# Side-chain substitutions in a minibinder against a thioredoxin-like protein

The target is a thioredoxin-like fold domain-containing protein from a marine sediment metagenome.

Target sequence: MNLVLFTGNDCEPCQEVEEAFKKRFKEELDSGEADIVNLDEEEDAQQFWMENELPLAPTMIVVSDKKKLVTILDPKELLEGVSEEAKK

Starting minibinder: MKREELISLFKEHLVELKQVKSPEELMEIIKYFFSEIKNNNLRDLDSGKKMLKALFKAYISLRQKDYGVDYEEIVEVLIEALEELIKELEN

Modelled complex:
């Protein structure tokens, strides 16, 4: 199971989400269990995104080992989770 | 696939694009064209790259907007891009 964050060029809301994602999932990014993909730079990602009818960037998803969509997560929950950790 | 077969295929799809009647149908056509251009390695052509970008931009626009005047403009942009790709394949 891999966690993927889709970003894009000229995506103002993507910057805050990407920073939170890098902070929250640093270990998973280092191990390859998480990835950040720029949708405007990757044609295979564009195809996957269109075929699965995913939300506009920023978009956070879980994929299986066979690269099938498992679930779509709300990237705002990542920002909410960071705020809750800061309270502790 | 041979170049002559690709040209014939894309000319048939040009007719389909000109006859599209709904945004939902257009989004399905966009996915199909994108897959065909990738599978035949047409991104190596300047017109192929432009077509892929046009297809992706059109899909985003359909996801973001109501369909009035913008829908017809989207279809025209895709038709022009496909005509350029066909012309390059014919040369």
């Amino acid at each position: 199971m891999n966690l993927v964050l889709f970003t894009g060029n000229d995506c103002e809301p993507c910057q805050e989400v990407e920073e939170a994602f890098k902070k929250r999932f640093k270990e998973e990014l280092d191990s390859g269990e998480a990835d950040i993909v720029n949708l405007d730079e990757e044609e295979d990602a564009q195809q996957f995104w269109m075929e699965n009818e995913l939300p506009l960037a920023p978009t956070m998803i879980v994929v299986s080992d066979k690269k099938k969509l498992v679930t779509i997560l709300d990237p705002k929950e990542l920002l909410e989770g960071v705020s809750e950790e800061a309270k502790k | 696939m041979k170049r002559e077969e690709l040209i014939s295929l894309f000319k048939e799809h040009l007719v389909e694009l000109k006859q599209v009647k709904s945004p939902e149908e257009l989004m399905e056509i966009i996915k199909y064209f994108f897959s065909e251009i990738k599978n035949n390695n047409l991104r190596d052509l300047d017109s192929g790259k432009k077509m892929l970008k046009a297809l992706f931009k059109a899909y985003i626009s359909l996801r973001q907007k109501d369909y009035g005047v913008d829908y017809e403009e989207i279809v025209e942009v895709l038709i022009e891009a496909l005509e350029e790709l066909i012309k390059e394949l014919e040369n």

All structures and binding changes described here come from computation, not from experiment.

## Helix 3 and the target surface around W49

The first variant, F56L, is predicted to bind far worse than the starting design, which remains the incumbent. Binder F56, on helix 3, rests against target L39, Q46, W49 and M50. With leucine there, the calculation cannot place the binder reliably, which suggests that this largely nonpolar patch needs the broad face of an aromatic ring.

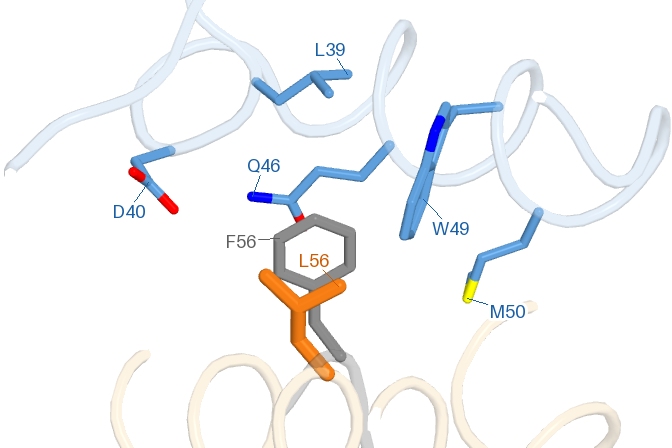
F56L beside target L39, D40, Q46, W49 and M50, with the old side chain gray, the new one orange and target residues blue. Dashes in these pictures mark polar contacts in a single prediction; the text goes by what most predictions agree on, which may be fewer bonds.

With Q64M, farther along helix 3, predicted affinity falls. Methionine lies against target L56 just as glutamine does, so it finds no new partner. Meanwhile binder K31 loses contact with target M50, a possible cause of the decline.

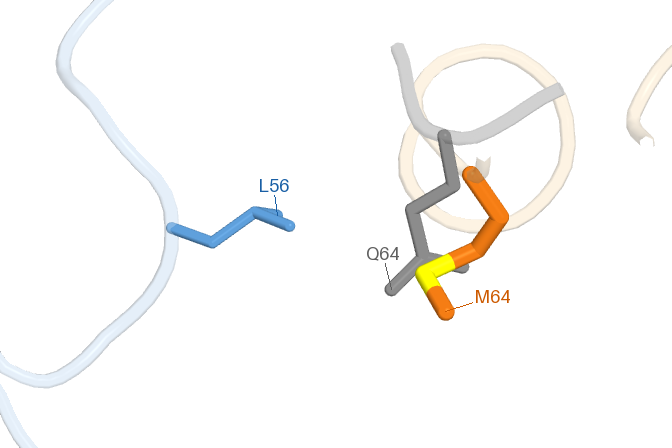
Q64M beside target L56.

The I60K variant is expected to be a stronger binder and becomes the incumbent. Isoleucine on helix 3 touches target W49, whereas lysine forms a salt bridge with target D40, and binder F56 now reaches D40 as well. On this acidic surface, a complementary charge appears to be worth more than the hydrophobic contact it replaces.

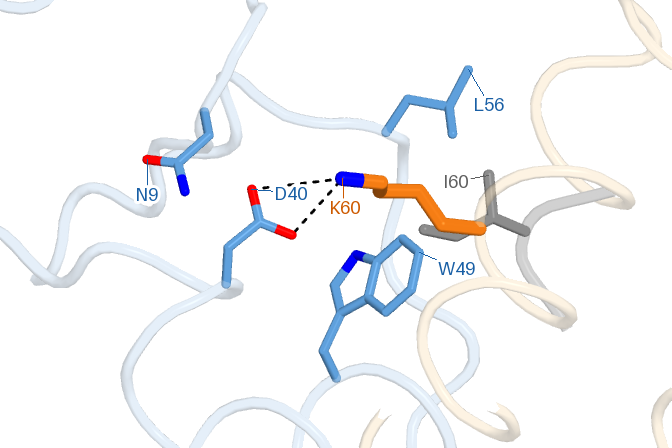
I60K with target N9, D40, W49 and L56.

## Helices 2 and 3 along the target's acidic stretch

Predicted affinity rises again with K38M on helix 2, and the substitution is carried forward. Lysine makes a salt bridge to target D44 and a hydrogen bond to Q47; methionine instead lies along target E43, D44 and Q47. Binder R43, in the following loop, picks up a salt bridge to D44. The design thus seems to gain packing without leaving that carboxylate unpaired.

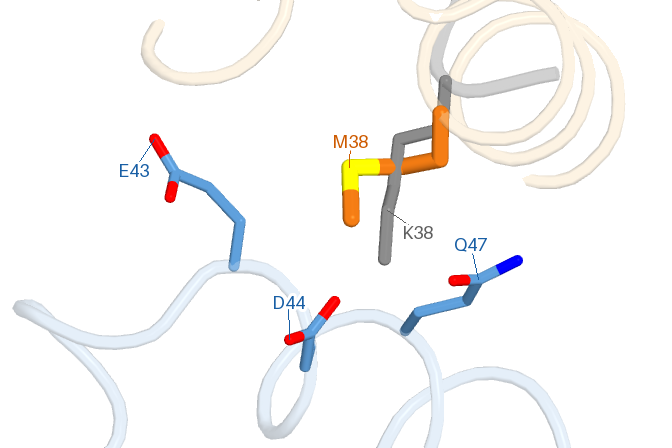
K38M with target E43, D44 and Q47.

The calculation favors Q19K+F56Y, which becomes the incumbent. Binder position 19, on helix 1, has no lasting contact with the target in either form. Y56 keeps the ring's contacts with target L39, D40, Q46 and W49, adds M50, and hydrogen bonds to D40, as its new hydroxyl allows. Tyrosine is the likelier source of the gain, although neither substitution is tested alone.

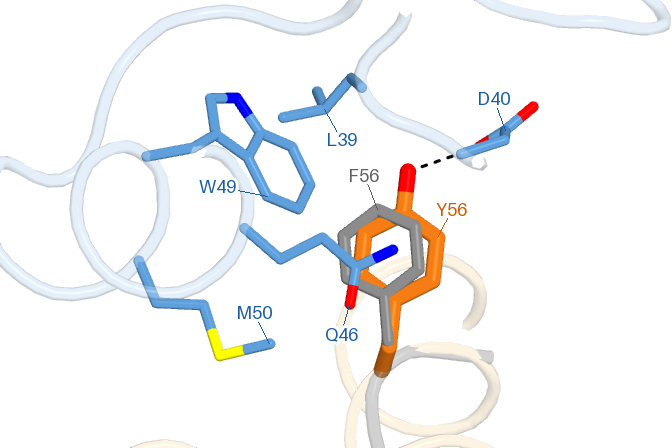
F56Y among target L39, D40, Q46, W49 and M50.

## Helix 2, the adjoining loop and their neighbors

F34V makes predicted affinity fall sharply. Binder F34, on helix 2, spans target E43, Q46, Q47 and M50, but the short, branched valine reaches only M50. Binder K31 also loses target M50, and binder M38 loses target E43. New contacts elsewhere, including a hydrogen bond from binder R43 to target Q47, apparently cannot make up for the missing ring.

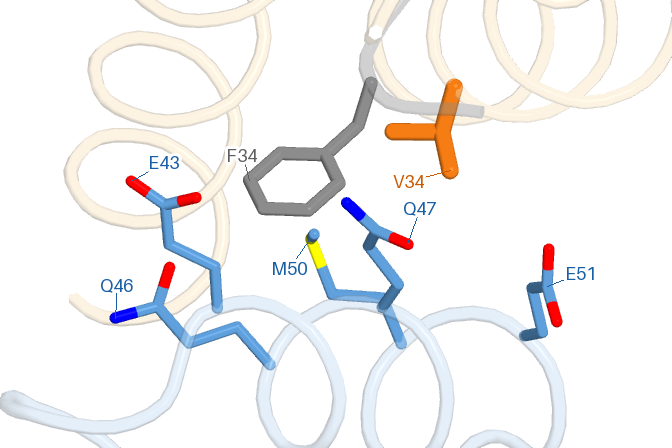
F34V with target E43, Q46, Q47, M50 and E51.

N39D, also on helix 2, leaves predicted affinity about where it was. Asparagine only grazes target Q47, while aspartate hydrogen bonds to it. The cost of bringing negative charge toward an acidic target may offset that bond, and the incumbent keeps N39.

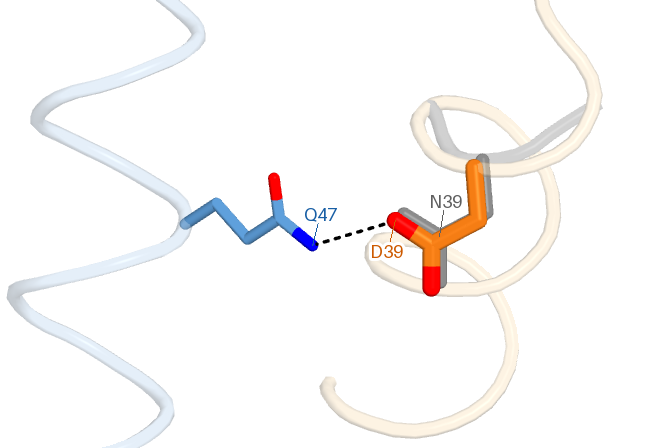
N39D beside target Q47.

The loop variant R43K is predicted to bind about as well as the incumbent and is not adopted. Arginine forms salt bridges with target E43 and D44, whereas lysine makes only glancing contact with D44. The contacts do not explain why the loss costs so little.

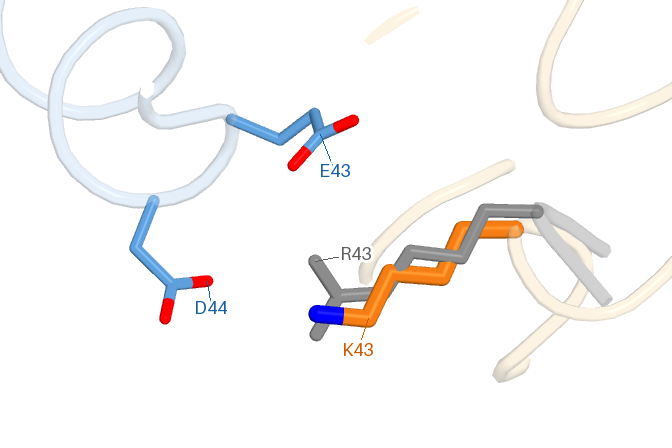
R43K with target E43 and D44.

F34L+N39L is strongly disfavored by the calculation. Leucine at binder position 34 retains only target M50, and leucine at binder position 39 gives up the faint contact with target Q47. As with F34V, binder K31 and M38 lose their respective contacts with target M50 and E43. The resemblance points to removal of the ring, though a contribution from N39L cannot be excluded.

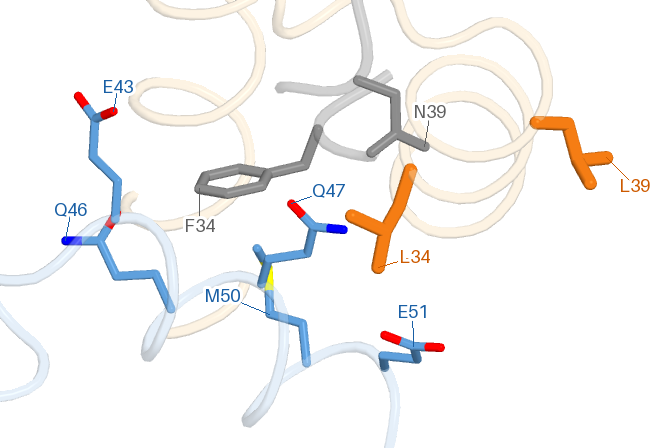
F34L+N39L with target E43, Q46, Q47, M50 and E51.

With E36A, predicted binding is essentially unchanged, and the incumbent stands. Neither side chain at this helix 2 position engages the target consistently. Removing a negative charge might seem useful against an acidic partner, but this one is probably too far from the interface to matter.

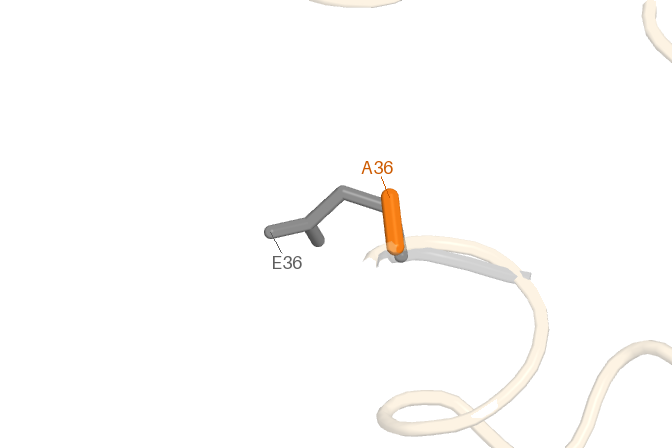
E36A, with no target residue near enough to be drawn.

F34Q+L52A is expected to be a weaker binder. Glutamine holds only target M50 of the ring's former partners, and alanine on helix 3 loses leucine's marginal contact with target E43. Binder M38 trades target E43 for E51, and binder K31 again loses target M50. The substitutions are not separated, and the contacts leave unclear why the decline is milder than with F34V or F34L+N39L.

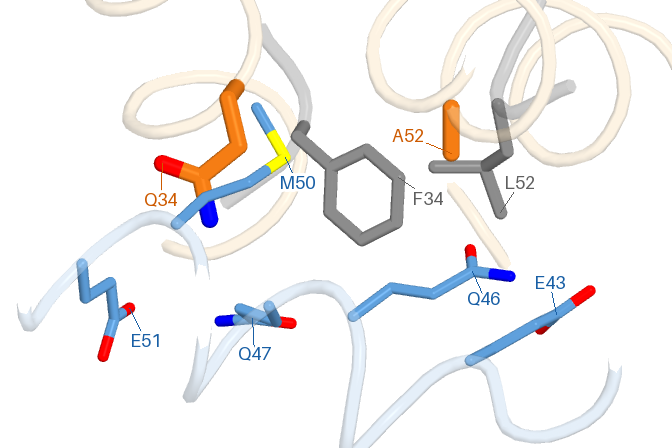
F34Q+L52A with target E43, Q46, Q47, M50 and E51.

## Along helices 3 and 4

The calculation neither favors nor disfavors K53R+Y71L, so the pair is set aside. Binder positions 53, on helix 3, and 71, on helix 4, lack persistent target contacts both before and after substitution, which is consistent with the neutral result.

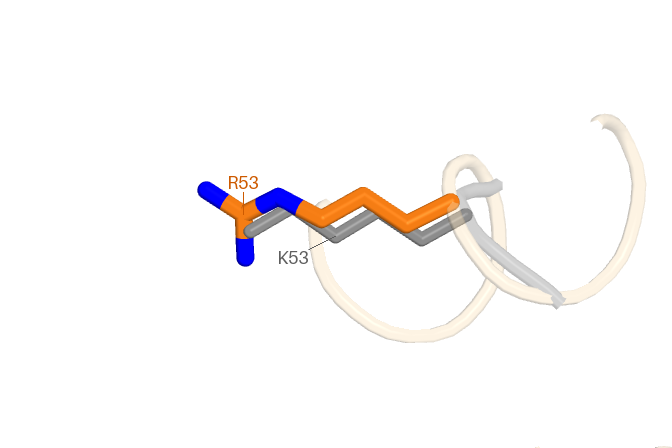
K53R from the K53R+Y71L variant, with no target residue close enough to show.

K53R alone also leaves predicted affinity level with the incumbent's. In this model the new arginine forms a salt bridge with target E43, which lysine does not, but binder R43 loses its own bridge to that residue. One charge partner seems simply to replace another.

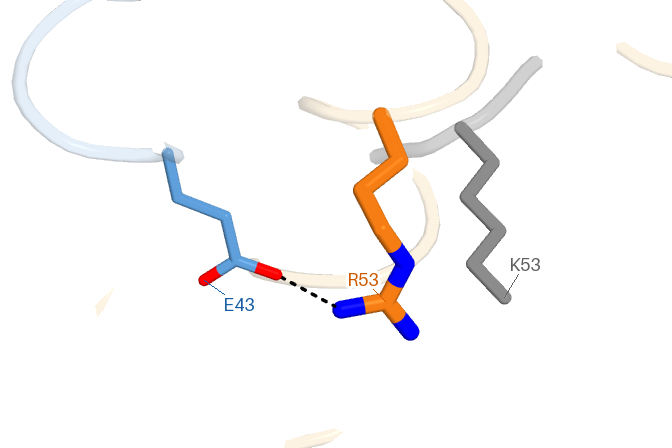
K53R beside target E43.

Q64A makes no appreciable difference to predicted binding, and Q64 stays. Glutamine sits against target L56, while alanine scarcely reaches it. Taken with the decline for Q64M, this suggests that the contact contributes little and that a long nonpolar side chain is less suitable here than a small one.

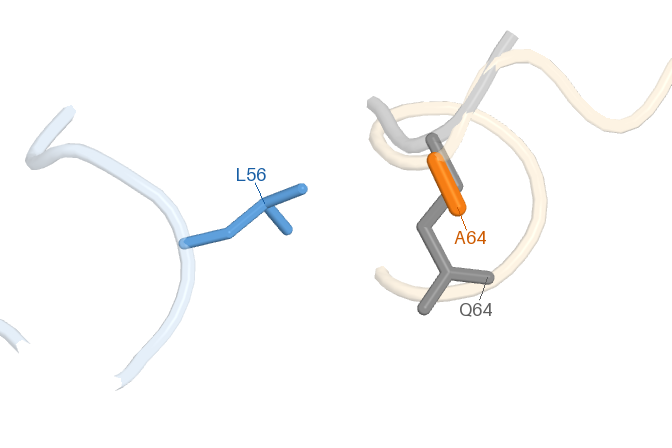
Q64A beside target L56.

## The target helix around E43 and Q47

F34Y is predicted to bind about as well as the incumbent, which is retained. Tyrosine preserves packing against target Q46, Q47 and M50, and hydrogen bonds to Q46 and the backbone of E43. Binder Y56, however, loses contact with target M50. The ring appears to be the important feature, while the new bonds may only repay that lost contact and the cost of taking a hydroxyl out of water.

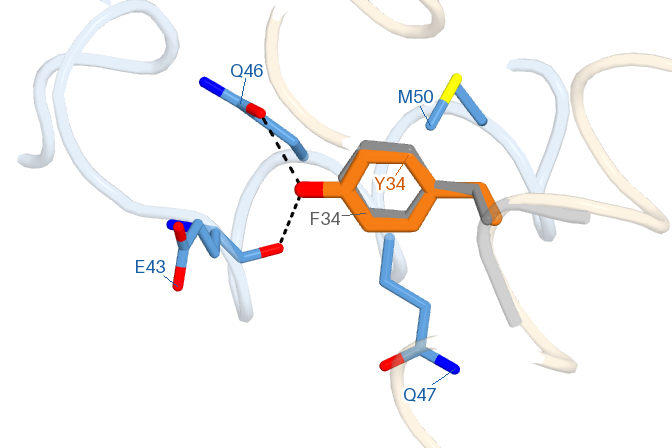
F34Y with target E43, Q46, Q47 and M50.

For N39D+R43K, predicted affinity holds steady, as it does for each substitution alone. Binder D39 turns a slight contact with target Q47 into a hydrogen bond, while binder K43 gives up the salt bridges to target E43 and D44 and merely brushes D44. The combination shows no sign of cooperation and is not kept.

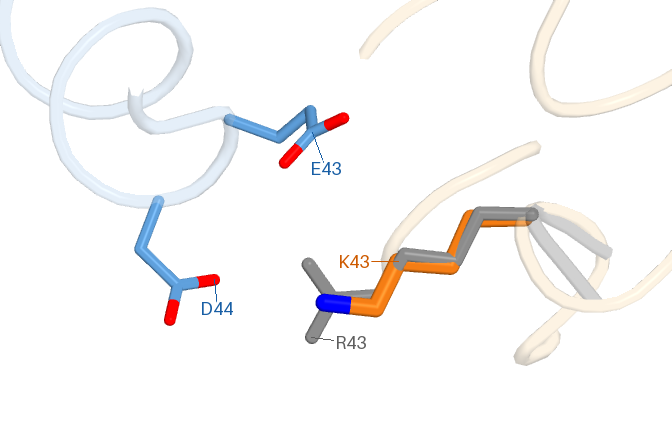
R43K from the N39D+R43K variant, with target E43 and D44.

## The interface as a whole

The best design carries Q19K+K38M+F56Y+I60K. It is predicted to bind far better than the starting design, and its interface is modelled with confidence.

Final sequence: MKREELISLFKEHLVELKKVKSPEELMEIIKYFFSEIMNNNLRDLDSGKKMLKALYKAYKSLRQKDYGVDYEEIVEVLIEALEELIKELEN

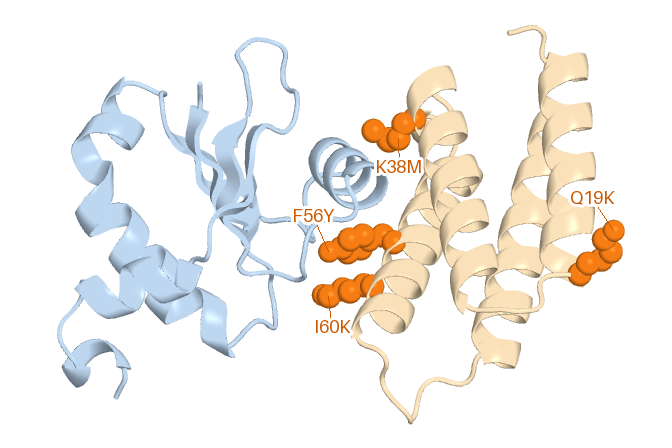
The final complex, with the target pale blue, the binder pale orange and side chains that differ from the start as orange spheres.

The predictions favor an interface built on aromatic rings at binder positions 34 and 56. Position 34 accepts phenylalanine or tyrosine, lying across target E43, Q46, Q47 and M50. At position 56, the best design uses tyrosine to cover the patch around target W49 and hydrogen bond to D40, although its benefit is seen only together with Q19K. Beside the rings, the calculation prefers lysine at position 60, paired with target D40, and methionine at position 38, packed along target E43, D44 and Q47. Binder K31, S35, Y59 and R63 also contact the target, but their preferences are untested.

The substitutions to avoid, by these predictions, are those that replace either ring with a smaller, nonaromatic side chain, along with methionine at position 64. Extra polar contacts from binder positions 34, 39 and 53 bring no computed gain, so a new hydrogen bond or salt bridge is best judged together with whatever it may cost or displace.